# Antibody substitutions against a Roseobacteraceae phage head-tail joining protein

The target is a phage head-tail joining protein from Roseobacteraceae: MGEALRHFPLENGLTDNSRDVIDLTAVLRVGNAEPSSVGGSTWNSRLAVDKAQAHVSHSAYPELEIKVGDKLRAVERPGEPWFEVLSINDRMQGRLIVELGEA

Starting antibody Fv, with heavy (HC) and light (LC) chains each numbered sequentially: VH: EVQLVQSGAEVKKPGSSVKVSCKASGYTFTGRRFSWVRQAPGQGLEWMGVINLKKGRTNYAQKFQGRVTITADESTSTAYMELSSLRSEDTAVYYCARHPPGRLSILLYWGQGTLVTVSS VL: NFMLTQPHSVSESPGKTVTISCTRSSGSIKISFVQWYQQRPGSAPTTVIYENNKRPSGVPDRFSGSIDSSSNSASLTISGLKTEDEADYYCQSIDPPKLIWVFGGGTKLTVL

A model of the two together, with the target as the first chain:
Amino acid sequence: MGEALRHFPLENGLTDNSRDVIDLTAVLRVGNAEPSSVGGSTWNSRLAVDKAQAHVSHSAYPELEIKVGDKLRAVERPGEPWFEVLSINDRMQGRLIVELGEA
Amino acid sequence: EVQLVQSGAEVKKPGSSVKVSCKASGYTFTGRRFSWVRQAPGQGLEWMGVINLKKGRTNYAQKFQGRVTITADESTSTAYMELSSLRSEDTAVYYCARHPPGRLSILLYWGQGTLVTVSS
Amino acid sequence: NFMLTQPHSVSESPGKTVTISCTRSSGSIKISFVQWYQQRPGSAPTTVIYENNKRPSGVPDRFSGSIDSSSNSASLTISGLKTEDEADYYCQSIDPPKLIWVFGGGTKLTVL
């Protein structure tokens, strides 16, 4: 159920060569900017416009060193959109929940 | 600017071990990873393993698990690959390759290769 | 583990264009970056394409790389073929969760 993402480590907005660019597979949910008004069901939209969330298996990627301010790229989606890491939650056993904004 | 210079050719008997060295010149030896790749005569490239110098972590291709040991010595800017229990099919050119900083997948700089001949 | 399959050999005339394919056996070709290496006889490999489609400094722009999701493959394209391009070419990718590097079987390019 996951898709290919590419992680780009940054430090103060610049490439952080002390950490690696890592390819990973994760579940990515992206906010829908197109509400339906015809017979509409707006309650099906749960993620804010310009927000996204990635679910990453923490143990599957030992070389991944992800931090707030890093970028992810959704390489399988049209336009290969960029996302910025806004927060990281690692309290869920065996996975990271990464909150993203569109960049 | 970056050069990887490997130790000279070796002739070995079956059942013995070989240790090949790879010395990096320049200030970039503190880059993250070195890989070892071999090529038997007339054959393709075969990845053997990698060492992450910063974390001290190694990983090996399953084919070589238990026979290969990759190490490094930061004080001499040298990486090593030791292959034990040699057989005639281990006759190959052994290359070291350095990954650029921050780039996991790329084997950017290659040593000149070291011929290891295993003959009975 | 996955495999990368290349044609064993290709040939083409000087000035023409050749394309060398690299098909991934399992998982999407987009999962990780694809590199291409050139190896002339008696020499160490050198990188001609990295990260799918980028050229290192010094590699002519007649070398290009691409990814095709529908065939699950990568391609190296060499236009304006020169006799000096005669070499073996290898694609390479990785399995990020297993942390292994995989080479294709190699393609001998003959320029006649």

All structures and binding effects are computed rather than measured, and may be mistaken.

## Candidate 1

Against the starting design, the HC R33→N + HC P101→S + LC K30→I variant loses heavily on predicted affinity. Originally, HC R33 forms salt bridges with target D20 and E63, while HC P101 grazes target N17. LC K30 rests against target V75 and E76 and hydrogen-bonds to the V75 backbone. The variant has no reliable modelled pose. Removing positive charge beside acidic target residues is a plausible cause, although no single substitution can be blamed.

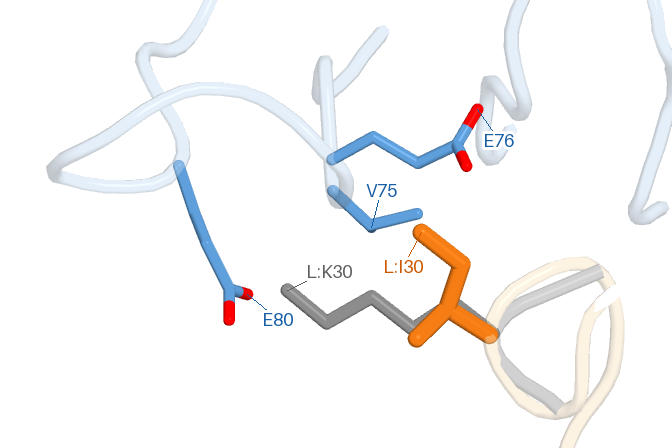
LC K30→I, laid onto the earlier pose, is shown with the old side chain gray, the new one orange, and target V75, E76 and E80 blue. The close-ups each come from a single predicted structure, whose polar contacts are dashed; some don't hold up in repeat predictions, and the text doesn't count them.

## Candidate 2

Predicted affinity for HC K54→L + HC L104→T + LC F33→M is severely compromised. In the starting design, HC K54 hydrogen-bonds to the backbone of target S18, and HC L104 lies against target I22. LC F33 leans on target R6 while its backbone bonds to target D23. The variant cannot be placed with confidence, but leucine lacks lysine's side-chain donor, and the other replacements give up hydrophobic bulk or a flat ring. Any of these may matter.

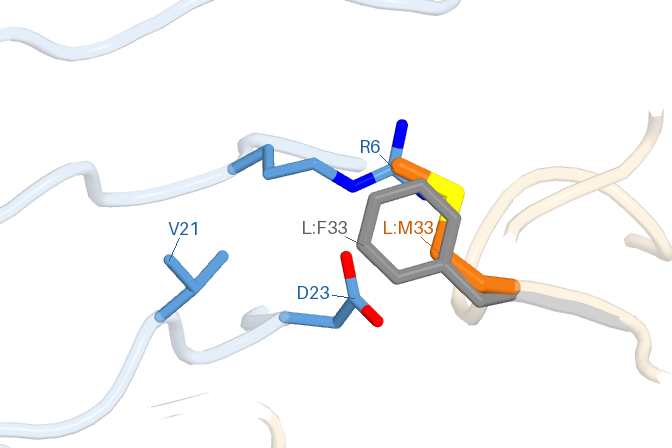
LC F33→M is superimposed on the earlier pose beside target R6, V21 and D23.

## Candidate 3

HC R33→N + LC I31→L in the binder is predicted to weaken binding greatly. LC I31 only brushes target A4, D23 and T25, and leucine is a conservative replacement. Asparagine at HC 33, however, is short and neutral and cannot form the salt bridges to target D20 and E63. That loss seems the likelier cause, although no dependable pose is available to confirm it.

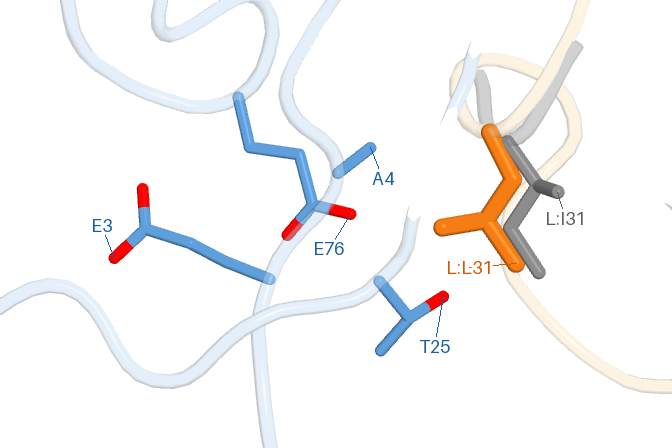
LC I31→L is shown with target E3, A4, T25 and E76.

## Candidate 4

Carrying HC R33→Y + LC S32→H, the binder is strongly impaired in predicted binding relative to the starting design. Tyrosine keeps a large side chain at HC 33 but offers no charge to target D20 and E63. Histidine may also crowd target D23, against which the small LC S32 sits. The complex is too uncertain to distinguish these possibilities.

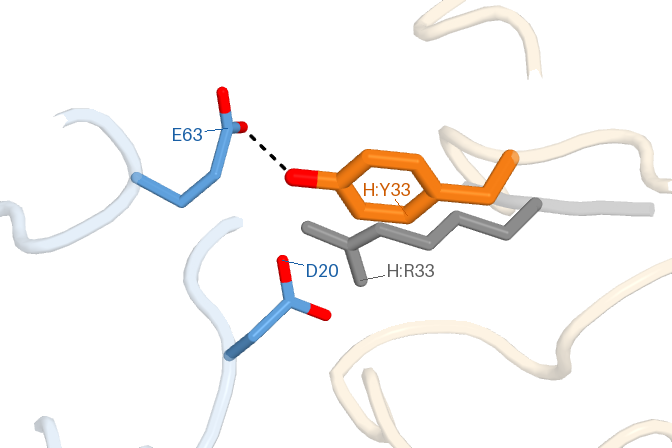
HC R33→Y is shown with target D20 and E63.

## Candidate 5

Against the starting design, the HC R33→F + HC G102→N variant loses by a wide margin on computed affinity. No trustworthy pose emerges. Phenylalanine cannot pair with the carboxylates of target D20 and E63. HC G102 makes a main-chain hydrogen bond with the backbone of target V21, a close approach that an added side chain might obstruct.

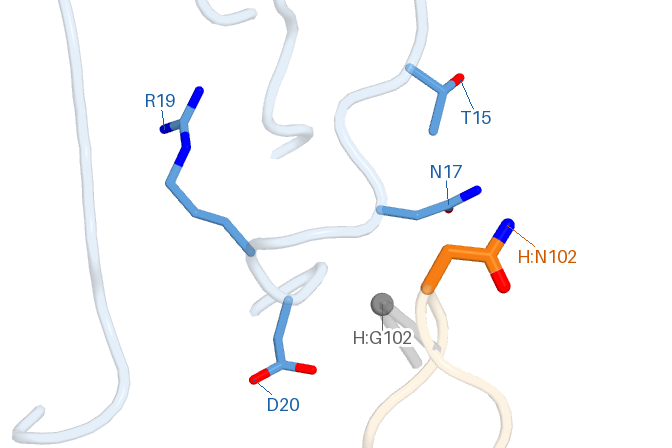
HC G102→N is overlaid on the earlier pose near target T15, N17, R19 and D20.

## Candidate 6

Modelled affinity for HC R32→Y + HC N52→Y + HC G102→L is badly compromised. HC R32 has only glancing contact with target S18 and D20, whereas HC N52 hydrogen-bonds to target E63 and HC G102 pairs with the backbone of target V21. Bulkier residues at the latter positions could disturb these short-range bonds, although the variant's placement is unresolved.

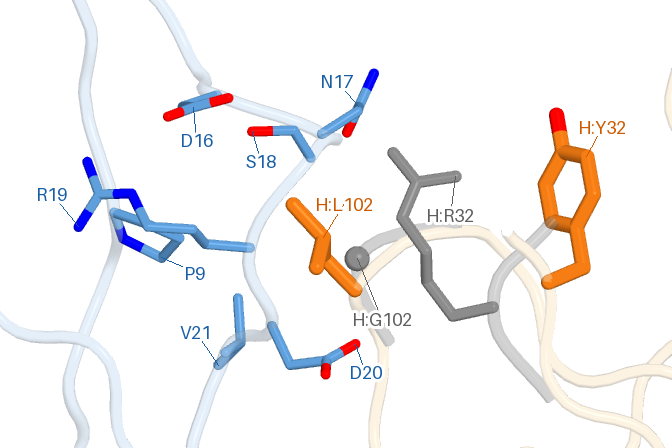
HC G102→L + HC R32→Y are laid onto the earlier pose with target P9 and D16 through V21.

## Candidate 7

HC G102→R + LC K30→Q is expected to weaken binding to the target sharply. The variant finds no convincing pose. Arginine puts a long side chain where glycine approaches the backbone of target V21, and glutamine removes a positive charge beside target V75 and E76. HC R33 is retained here, so its presence alone does not appear sufficient to hold the interface.

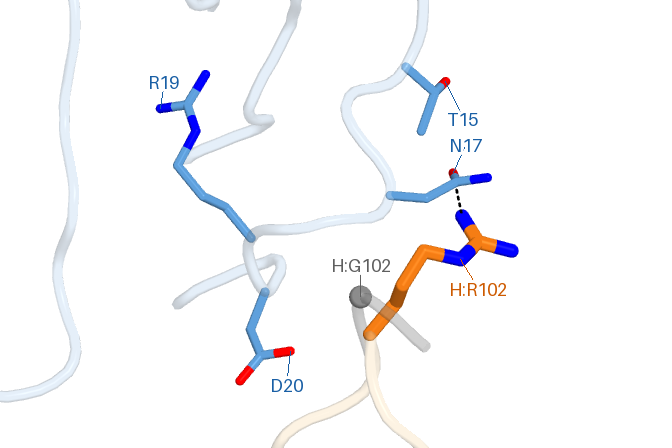
HC G102→R is shown with target T15, N17, R19 and D20.

## Candidate 8

Carrying LC F33→Y + LC N53→D, the binder is improved in predicted binding over the starting design. Tyrosine preserves the ring's contact with target R6, in keeping with the tendency of aromatic rings to lie against arginine. The backbone hydrogen bond to target D23 is no longer seen, however, and LC 53 has no persistent target contact before or after. The contacts therefore do not explain the gain. Both substitutions are carried forward.

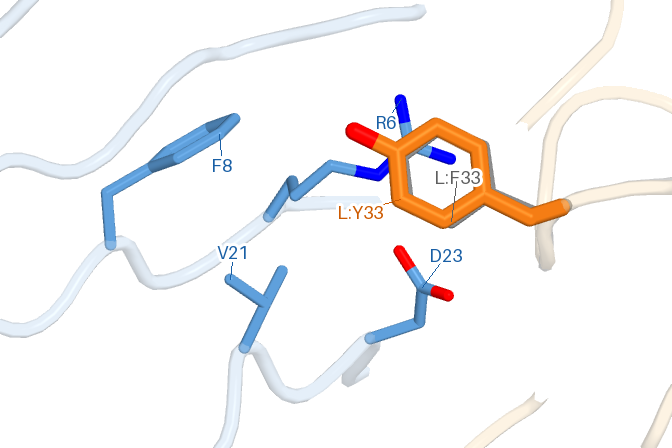
LC F33→Y is shown with target R6, F8, V21 and D23.

## Candidate 9

Against the best design so far, the HC L104→W + LC P96→S variant wins on predicted affinity. HC L104, which by this stage rests on target D20, gives way to a tryptophan that spreads across target D20, I22 and E63. It hydrogen-bonds to the target V21 backbone and, through its own backbone, to D20. LC S96 keeps proline's contact with target D23 and adds a hydrogen bond to that residue's backbone. Elsewhere, the LC K30 backbone gains a bond to target R6. The richer hydrogen bonding may account for the improvement, and both substitutions are kept.

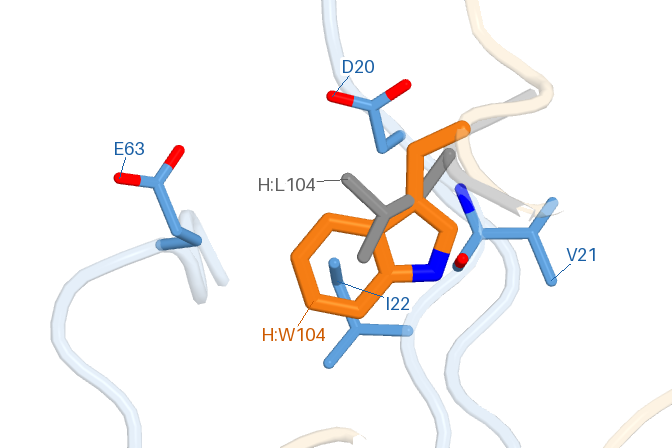
HC L104→W is shown with target D20, V21, I22 and E63.

## Candidate 10

Computed affinity for HC T28→N + HC G56→D + HC W104→P is improved over the best design so far. Neither HC 28 nor HC 56 engages the target steadily in either form. Proline retains only the packing against target D20, while neighbouring HC R103 now settles against target V21. Proline may restrain the CDR-H3 loop in a useful shape, offsetting the lost tryptophan contacts, but its contribution is not isolated. All three substitutions are carried forward.

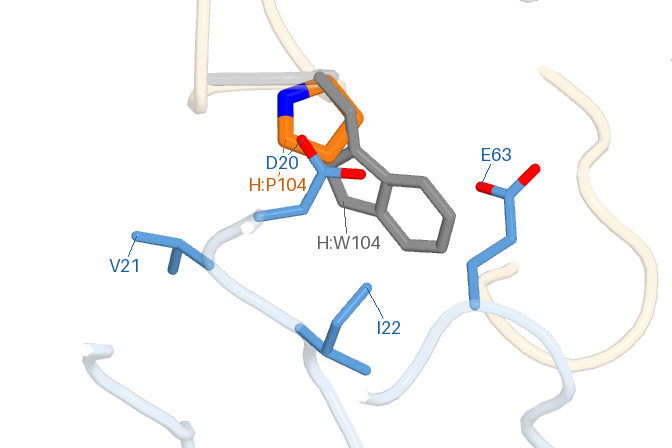
HC W104→P is shown with target D20, V21, I22 and E63.

## Candidate 11

HC R103→N + LC S96→I + LC L99→I greatly weakens predicted binding relative to the best design so far. HC 103 leaves target V21 and merely skims D20, and HC G102 loses a main-chain hydrogen bond it had formed with target N17. LC I96 lies against target I22, D23 and Y61 but lacks serine's bond to the D23 backbone. LC 99 goes from resting on target E63 to grazing P62 and E63. The added nonpolar contact apparently cannot make up for these losses.

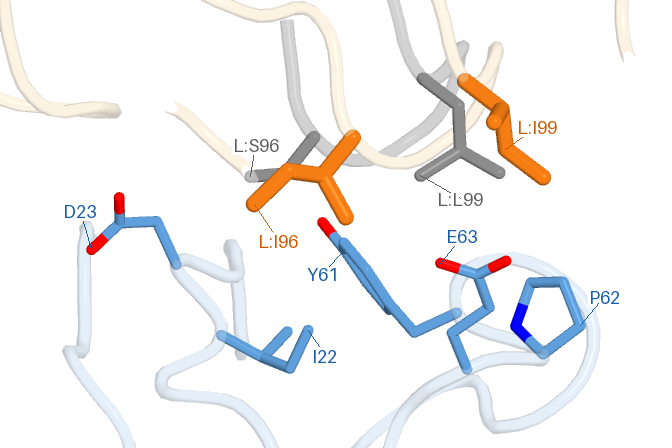
LC S96→I + LC L99→I are shown with target I22, D23, Y61, P62 and E63.

## Candidate 12

Carrying HC R33→L + LC I31→Q, the binder is severely impaired in modelled binding compared with the best design so far. Leucine cannot form salt bridges with target D20 and E63, and polar glutamine replaces an isoleucine that sits against target A4. No reliable pose results. This holds for every candidate that replaces HC R33, which suggests that its charge matters, although it is never changed alone.

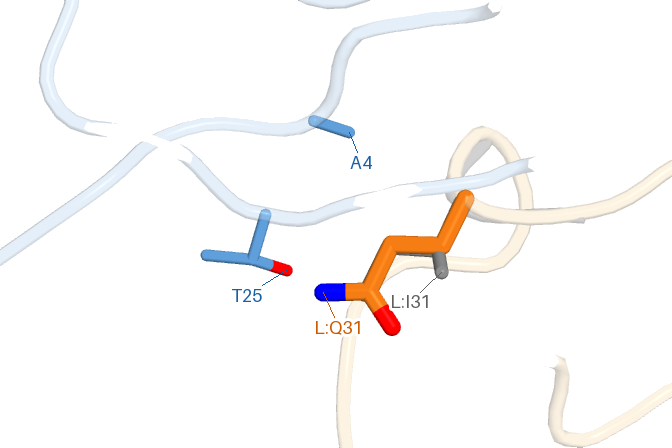
LC I31→Q is superimposed on the earlier pose beside target A4 and T25.

## Candidate 13

Against the best design so far, the HC P101→T + LC K30→E variant loses on expected affinity. HC 101 only brushes target N17 with either side chain. LC K30, by contrast, forms a salt bridge with target E80 and hydrogen bonds with target R6 and V75. Glutamate gives these up and lies against the like-charged target E76, making repulsion a reasonable explanation. The bond between HC G102 and target N17 also disappears, so the adjacent threonine may contribute.

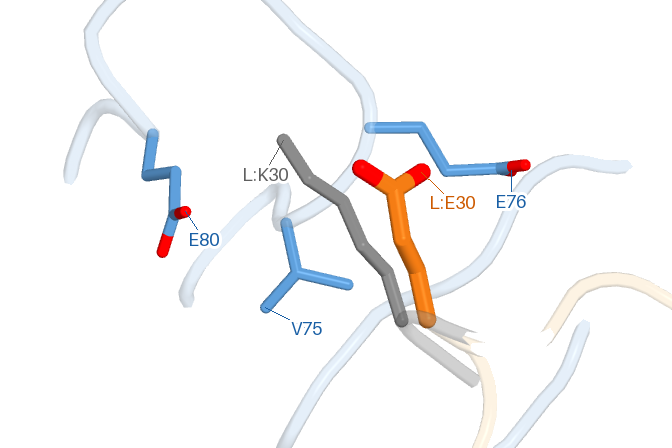
LC K30→E is shown with target V75, E76 and E80.

## Candidate 14

Predicted affinity for HC R103→G + LC S96→A is heavily compromised relative to the best design so far. Glycine removes the side chain that leans on target V21 and may loosen the loop. Alanine removes the hydroxyl that presumably bonds to the target D23 backbone. The pose is uncertain, and because these positions change together, as in candidate 11, their effects cannot be separated.

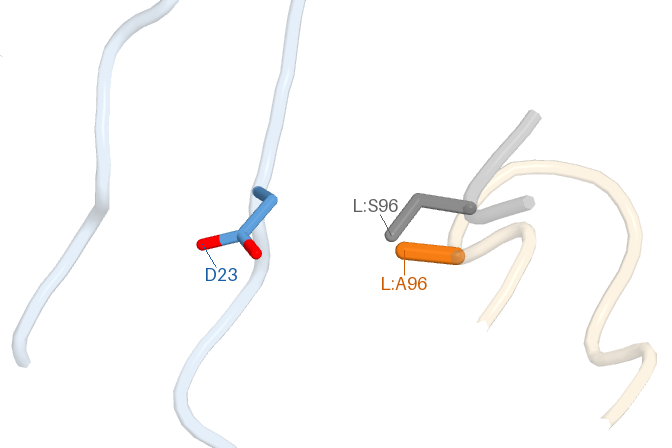
LC S96→A is shown with target D23.

## Candidate 15

HC G102→E + LC S32→G + LC Y33→D is predicted to make binding far weaker than in the best design so far. HC G102 pairs with the backbones of target N17 and V21, where glutamate may not fit. LC S32 only skirts target R6 and D23, while LC Y33 rests on R6. Aspartate could in principle attract that arginine, but it sacrifices the ring and may be repelled by target D23. Without a credible pose, these remain inferences.

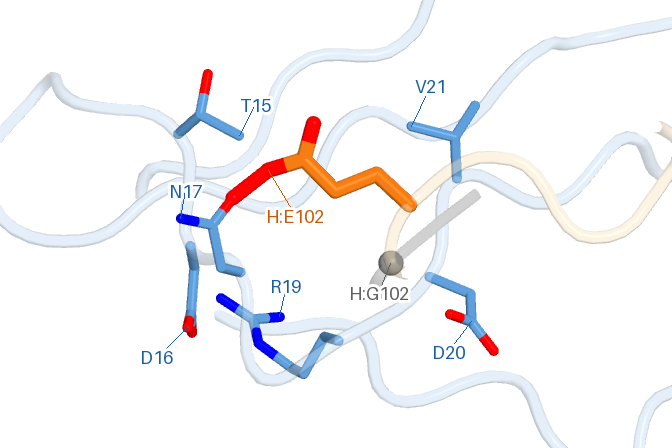
HC G102→E is shown with target T15, D16, N17, R19, D20 and V21.

## The resulting design and what the target favors

Candidate 10 is the best design overall, with far better predicted binding than the start. It carries HC T28→N + HC G56→D + HC L104→P + LC F33→Y + LC N53→D + LC P96→S, and its interface is modelled with confidence.

Final sequence: VH: EVQLVQSGAEVKKPGSSVKVSCKASGYNFTGRRFSWVRQAPGQGLEWMGVINLKKDRTNYAQKFQGRVTITADESTSTAYMELSSLRSEDTAVYYCARHPPGRPSILLYWGQGTLVTVSS VL: NFMLTQPHSVSESPGKTVTISCTRSSGSIKISYVQWYQQRPGSAPTTVIYENDKRPSGVPDRFSGSIDSSSNSASLTISGLKTEDEADYYCQSIDSPKLIWVFGGGTKLTVL

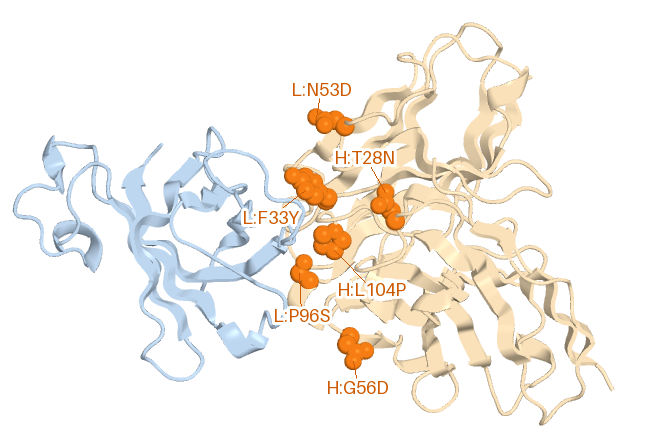
The final complex shows the target in pale blue, the binder in pale orange, and side chains that differ from the start as orange spheres.

The predictions favor positive side chains facing the target's acidic residues: HC R33 at D20 and E63, HC R57 at E63, HC K55 at E65, and LC K30 at E80. Polar side chains support them, with HC N52 bonding to target E63, HC K54 to the target S18 backbone, and the small LC S96 to the target D23 backbone.

In CDR-H3, they favor glycine at HC 102 for backbone pairing with target N17 and V21, followed by HC R103 against V21 and HC P104 against D20. The light chain supplies an aromatic ring at position 33 for target R6, and nonpolar LC I31, P97 and L99 for target A4, Y61 and E63, respectively.

The predictions disfavor neutralizing HC R33, neutralizing or reversing the charge of LC K30, enlarging HC G102, removing the LC 33 ring, and replacing HC R103 together with LC S96. Since every candidate combines substitutions, these preferences are best supported where the pattern recurs most, at HC R33 and HC G102.